Nanobody design against an NADH:ubiquinone oxidoreductase 30kDa subunit domain-containing protein

Target, a protein from Eubacteriales: MEPINEIIPIEMDQFLSTVIQFKMDKMRLVQICASRLPAQYELSYCFARELDMWTLRLVVDEDTPVPSITQMYPCAFLQENETAELFGVKIQNIEHDYNSRLYRIDRETPFKEKG

Starting nanobody (VHH): QVQLVESGGGLVQAGGSLRLACIASGRTDDSNINAWFRQAPGKEREFVAAIIWSDPNTYYGESVKGRFTISRDNAKNTVYLQMNRLKPEDTAVYFCAADRPGRGVKRPEIPKYFWGQGTQVTVSS

Predicted structure:
């Protein structure tokens, strides 16, 4: 039987409830990825169970806040912060966007690092 | 047939509180997630809160975290949403939801919901 590797497009109003279901199904969070689209971001949340993988794919306008999944997957905190810093996507659980500036300043300085 | 009936909506001043109730009837024996969603005029439906039967965890949308509390009374088949420190931004129709089981399949699925009719909450400044 071949391993599953499937992309599941979802809408924002399905997002948190689906992640809750994945937690209840004992899925493991593998990674969070983003791609820039014209005036949008494509976010991919990759989950696994055994050898099977499922990617939740969410497309949002660039100013649309995206809920954090750290309530279900605390391990996502670093990946969410990295995604927000690298692409500029707004993730709602980033505490004190202004007050976390110390954290972002340390990371945002390398954004100007030229190849 | 599953029926969800919301109550407790109304008009309240900013800073006030309301408690919504959602009473479930019919076949709910396989439902594991009870949730609240809301929809303001001209906006997409937004997840508000969820409570899990099999795992006593609660989850909240970021805009309501710390102000709203979801709870349940299993004997009454009722889910509550206590809304404190209400803001004009909380004005919306609030919908109760219960997940429809599909957990017999091997693959994970996007949850499908039974929905209530909604109850209007209006927060004035």

The site centred on the target's helical stretch from D13 to D25, flanked by strand residues such as E6, I8, R49 and W54 and loop residues such as Q71, M72 and Q92. At the start, the binder's framework F47 and CDR2 residues I52 and Y59 lay against the helix, with Y59 also reaching target Q71 and M72. CDR3 spanned the helix and strands, where binder R107 formed a salt bridge with target E6.

All structures and binding effects described here were computed, and none was measured. Numbering is sequential along each chain and follows no antibody scheme. Mutations are always in the binder, and each variant was built on the reference, the best design up to that point.

Variant 1. The binder was modified through D55->K + N57->T + P111->G + Y113->I, and its predicted affinity fell sharply. In CDR3, P111 had rested on target S17, T18 and Q21, and Y113 on S17, while the CDR2 positions had little or no contact. The variant could not be placed reliably on the target. Glycine may have cost both contact surface and loop rigidity, but no mutation was isolated.

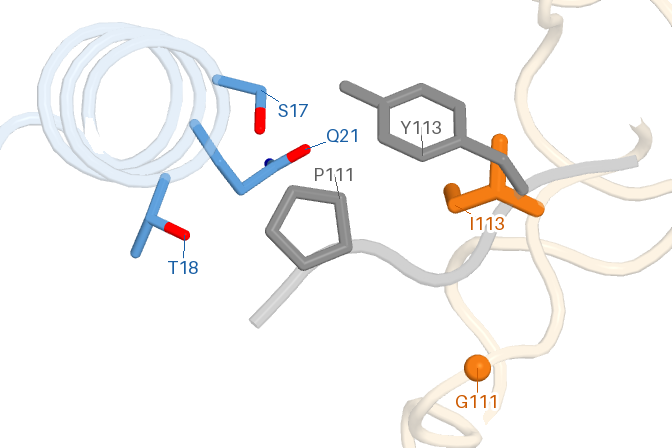
P111->G + Y113->I overlaid on the earlier pose near target S17, T18 and Q21, with old side chains gray, new ones orange and target residues blue. These views use one predicted model apiece and draw its polar contacts as dashes; only those that persist from model to model count as bonds in the text.

Variant 2. D55->E + T58->S + Y59->L + R103->N was predicted to be far worse than the reference. No dependable binding mode emerged. Of the replaced residues, only Y59 had substantial contacts, with target I20, Q71 and M72, making the loss of its flat ring a plausible cause.

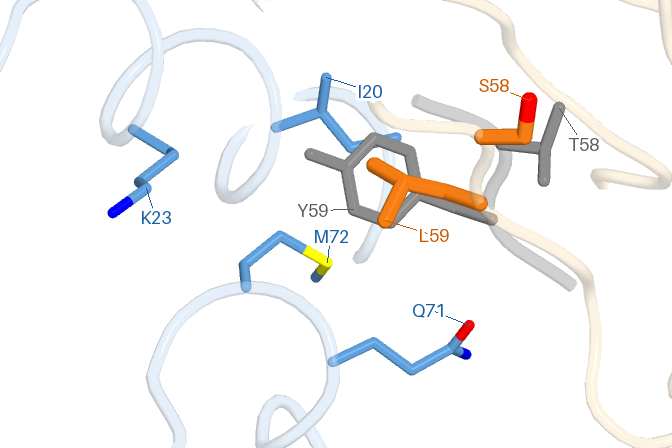
Y59->L + T58->S beside target I20, K23, Q71 and M72.

Variant 3. Y59->H was evaluated for its effect on binding, and the prediction was strongly unfavorable. This mutation alone left the binder's placement uncertain. Histidine is smaller and more polar than tyrosine, and probably covered the nonpolar target residues I20 and M72 poorly.

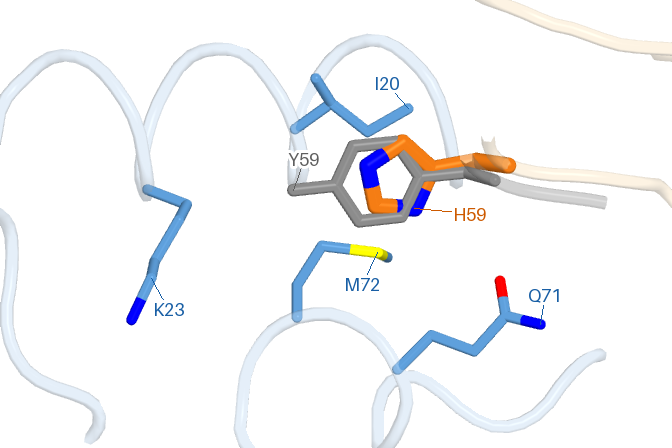
Y59->H beside target I20, K23, Q71 and M72.

Variant 4. With I52->T + R103->L + P108->Q + I110->M, the modelled complex seemed more loosely bound. P108 had nestled against target F22, M27 and W54, whereas glutamine only grazed E6. M110 kept target I8 and I10 but lost Q14, T52 still met target M24, and position 103 stayed off the interface. The pose shifted, bringing binder I33 onto target I20 and breaking the backbone hydrogen bond from binder K106 to target R49. A polar amide was probably a poor match for the hydrophobic patch.

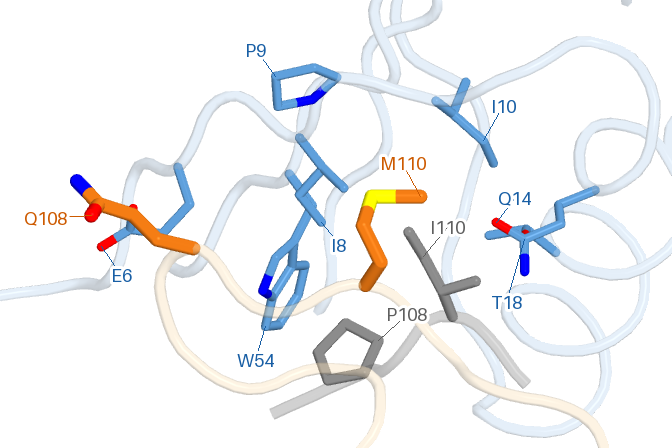
I110->M + P108->Q among target E6, I8, I10, Q14 and W54.

Variant 5. For S54->L + N57->D + Y59->W + E109->T, the computed binding outlook was strongly negative. The bound arrangement was unresolved. Binder S54 and E109 had only brushed the helix and N57 had no lasting contact, so suspicion fell on the bulky tryptophan in the space between target I20, Q71 and M72.

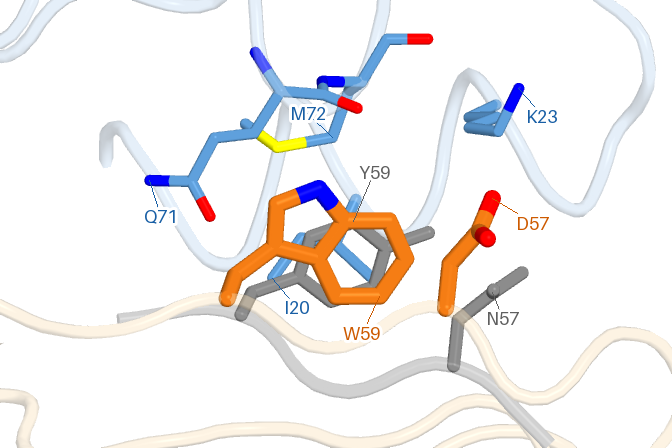
Y59->W + N57->D near target I20, K23, Q71 and M72.

Variant 6. The binder with S54->I + Y59->W + I110->Y + Y113->T was expected to bind far less avidly than the reference. It had no trustworthy pose. Besides repeating tryptophan at 59, it put a large ring where I110 had fitted against target I8, I10 and Q14, and removed the ring next to target S17. Any of these could have contributed.

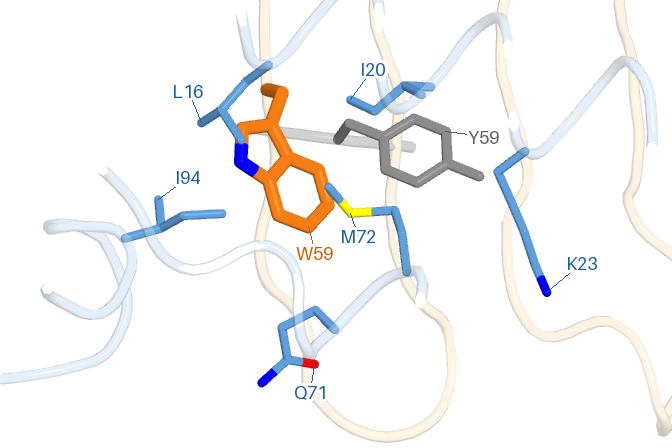
Y59->W near target L16, I20, K23, Q71 and M72.

Variant 7. With I52->M + R103->Q + E109->I + Y113->Q introduced, predicted affinity dropped steeply. The model did not settle on a complex, even with Y59 intact. Binder I52 had touched target M24 and Y113 had touched S17, while the other positions contributed little. These modest contacts did not clearly explain so large a loss.

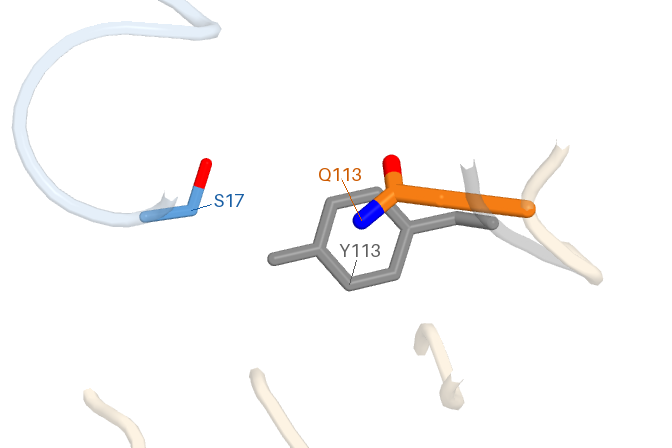
Y113->Q overlaid on the earlier pose beside target S17.

Variant 8. N57->S + P101->L + G102->P + K106->R was predicted to be better than the reference. K106 had bonded to target R49 through the backbone. Arginine kept that bond and added a salt bridge to target D52, a hydrogen bond to the E2 backbone and contact with I4, as suits a long side chain with a broad, charged tip. The other positions had no lasting contact before or after. Arginine was the likeliest source of the gain, though changes in loop shape could also have helped. All four mutations were carried into the new reference.

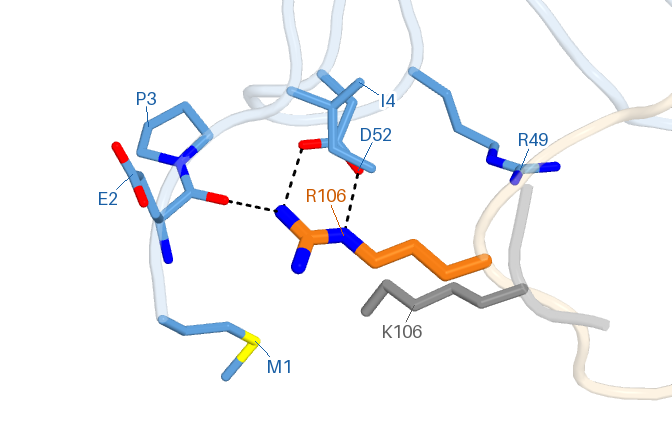
K106->R among target M1, E2, I4, R49 and D52.

Variant 9. P56->G + D99->T + I110->V + P111->L was assessed, and the computed effect on binding was unfavorable. The shorter V110 lost hold of target I8, I10 and Q14, and L111 kept Q21 but lost T18. Position 99 gave up a faint contact with Q21, and position 56 remained unengaged. New contacts from binder I52 to target I20 and from L101 to M24 apparently did not compensate.

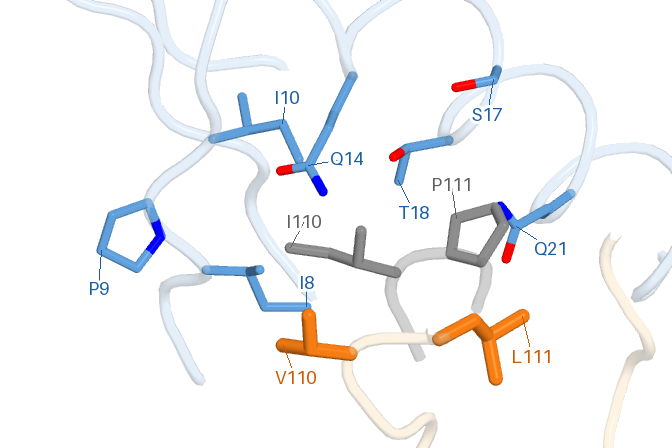
I110->V + P111->L near target I8, I10, Q14, T18 and Q21.

Variant 10. With S54->T + D55->G + P108->L + I110->L, the predicted complex seemed less tightly bound. L108 retained target F22 and W54 but lost M27, and L110 retained I8 and I10 but lost Q14. The CDR2 positions stayed clear of the target. Both leucines were nonpolar like the residues they replaced, which suggested that shape mattered too.

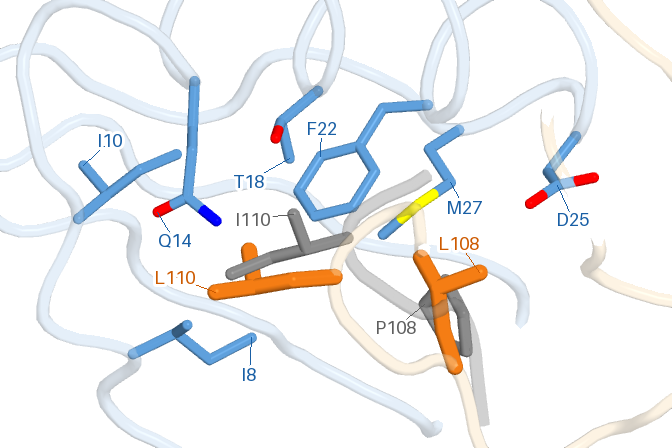
P108->L + I110->L near target I8, I10, Q14, F22 and M27.

Variant 11. For Y59->F, the predicted binding outlook was negative. Phenylalanine preserved the contacts with target I20, Q71 and M72 and added K23, so lost contacts did not explain the result. The tyrosine hydroxyl evidently helped, perhaps by suiting the polar rim of this patch, although no hydrogen bond was identified for it.

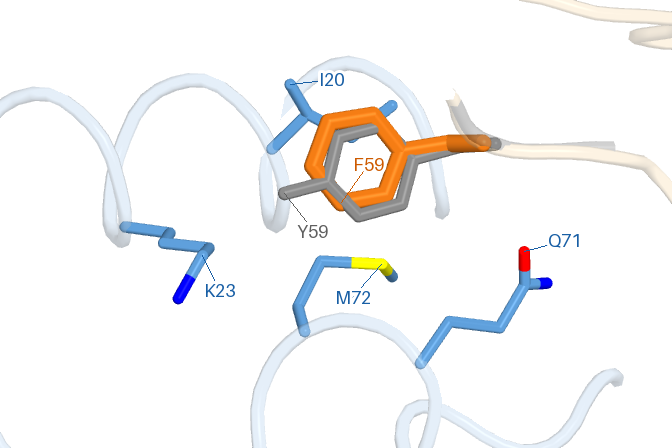
Y59->F beside target I20, K23, Q71 and M72.

Variant 12. The binder with A50->L + Y59->G + R106->Y + I110->L was expected to bind much less avidly than the reference. No credible placement was found. Glycine removed the ring at 59, and tyrosine could not reproduce the salt bridge from R106 to target D52. Leucine also added bulk where A50 had skimmed target I20, and another reshaped position 110, so the causes could not be separated.

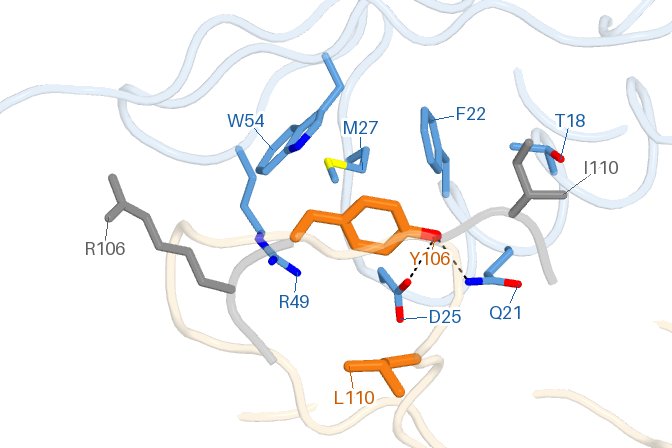
R106->Y + I110->L with target F22, D25, M27, R49 and W54.

Variant 13. The binder was altered by A50->P + D99->S + L101->H + R106->L, and its modelled affinity fell heavily. Its position on the target became uncertain. Leucine lacked the charge and hydrogen-bond donors that R106 had offered target D52 and E2. The other residues had made little or no contact, though proline at 50 may have disturbed the nanobody's own strand.

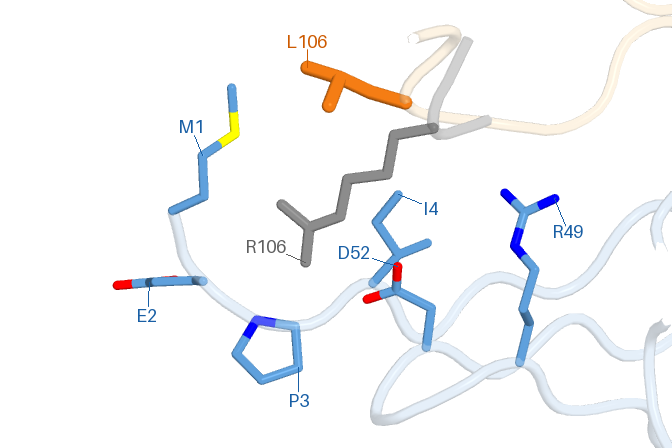
R106->L near target M1, E2, I4, R49 and D52.

Variant 14. A50->P + S54->Y + L101->G + Y113->L was computed to be far worse than the reference. It yielded no reliable complex. Only Y113, against target S17, had made an appreciable contact. Backbone effects from the new proline or glycine were also possible, and the contacts did not settle the cause.

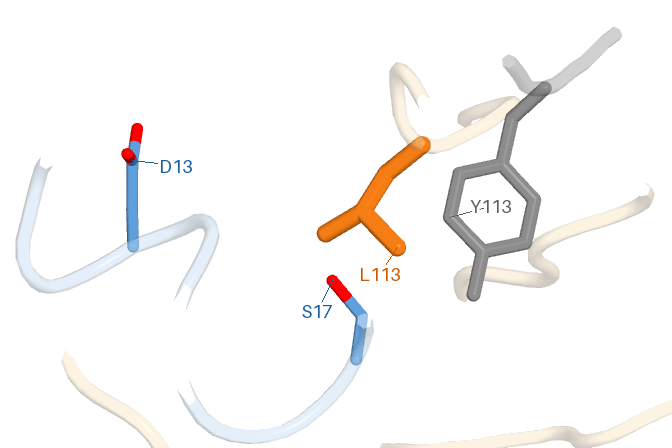
Y113->L near target D13 and S17.

Variant 15. N32->Y was evaluated, and the prediction for binding was favorable. This CDR1 asparagine had grazed target M24, and the tyrosine made no persistent target contact. Elsewhere, binder Y59 gained target K23 and L101 gained M24, while P108 lost M27. The benefit was presumably indirect, perhaps through support of the neighbouring loops. This variant became the reference.

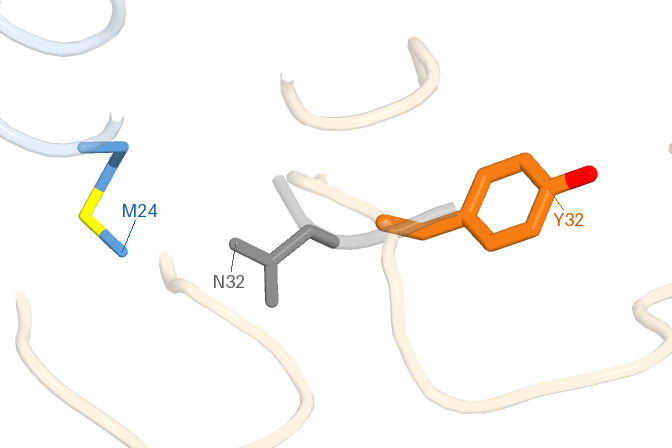
N32->Y near target M24.

Variant 16. With T58->Y + V105->I + R106->T + P108->T, the modelled complex seemed far more loosely bound. T106 lost arginine's links to target M1, E2, I4, R49 and D52, and T108 only skimmed E6, I8 and W54 instead of resting on F22 and W54. I105 touched target R49 without valine's backbone hydrogen bond, and Y58 was unengaged. The bridge from binder R107 to target E6 also broke, and Y59 and P111 lost K23 and S17, respectively. Binder R45 met target D13 and Y113 hydrogen-bonded to S17, but these gains apparently could not offset CDR3's weakened hold on the strands.

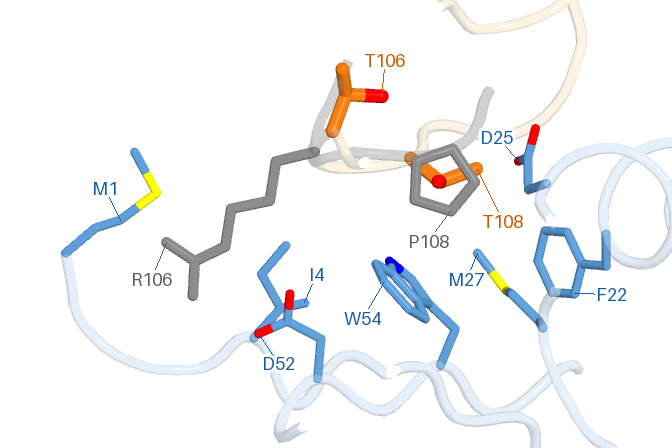
R106->T + P108->T near target M1, I4, F22, D52 and W54.

Variant 17. For Y59->R + L101->Y + P108->M + P111->T, the predicted binding outlook was negative. R59 left target I20, Q71 and M72 for K23 and M24, bringing its positive charge close to target K26. Y101 hydrogen-bonded to target D25, M108 added D25 and M27, and T111 traded proline's helix contacts for a backbone hydrogen bond to S17. The pose shifted, and binder F37 and E44 engaged, but the framework links from R45 to target D13, F47 to L16 and Y60 to Q71 were lost. These losses and the charge repulsion probably outweighed the gains.

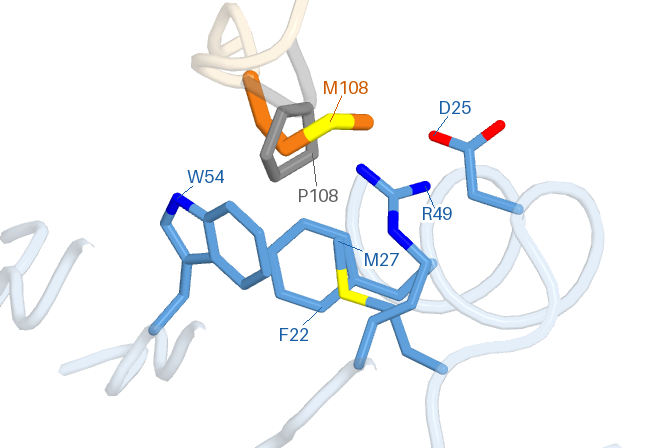
P108->M among target F22, D25, M27, R49 and W54.

The best design was variant 15, carrying N32->Y + N57->S + P101->L + G102->P + K106->R. It was predicted to bind far better than the start, with a confidently modelled interface.

Final sequence: QVQLVESGGGLVQAGGSLRLACIASGRTDDSYINAWFRQAPGKEREFVAAIIWSDPSTYYGESVKGRFTISRDNAKNTVYLQMNRLKPEDTAVYFCAADRLPRGVRRPEIPKYFWGQGTQVTVSS

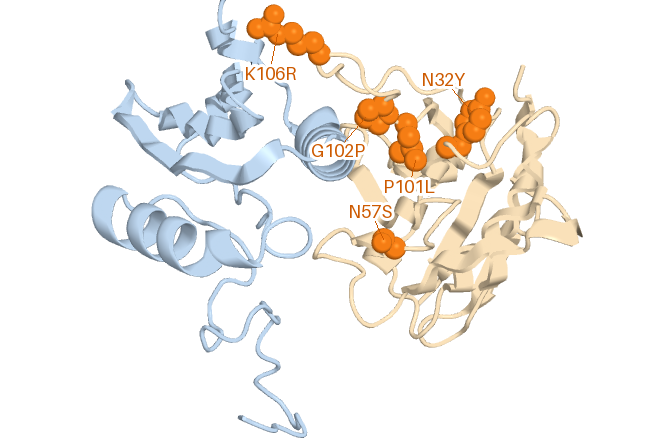
The final complex, with the target pale blue, the binder pale orange and side chains that differ from the start as orange spheres.

For this target, the predictions favored nonpolar cover of the helix together with charged anchors on the strands. Binder position 59 needed tyrosine against target I20, K23, Q71 and M72, where even phenylalanine fell short. The best designs had arginine at 106 and 107, facing target D52 and E6. They also kept proline at 108 against target F22 and W54, isoleucine at 110 against I8 and I10, and P111 and Y113 along the helix, although these were only ever changed in combination. Framework R45, F47, Y60 and E62 completed the interface, and tyrosine at 32 seemed to help indirectly. The predictions argued against replacing Y59, removing the charge at 106, placing polar residues at 108 or reshaping 110 and 111, and extra contacts alone did not ensure a better design.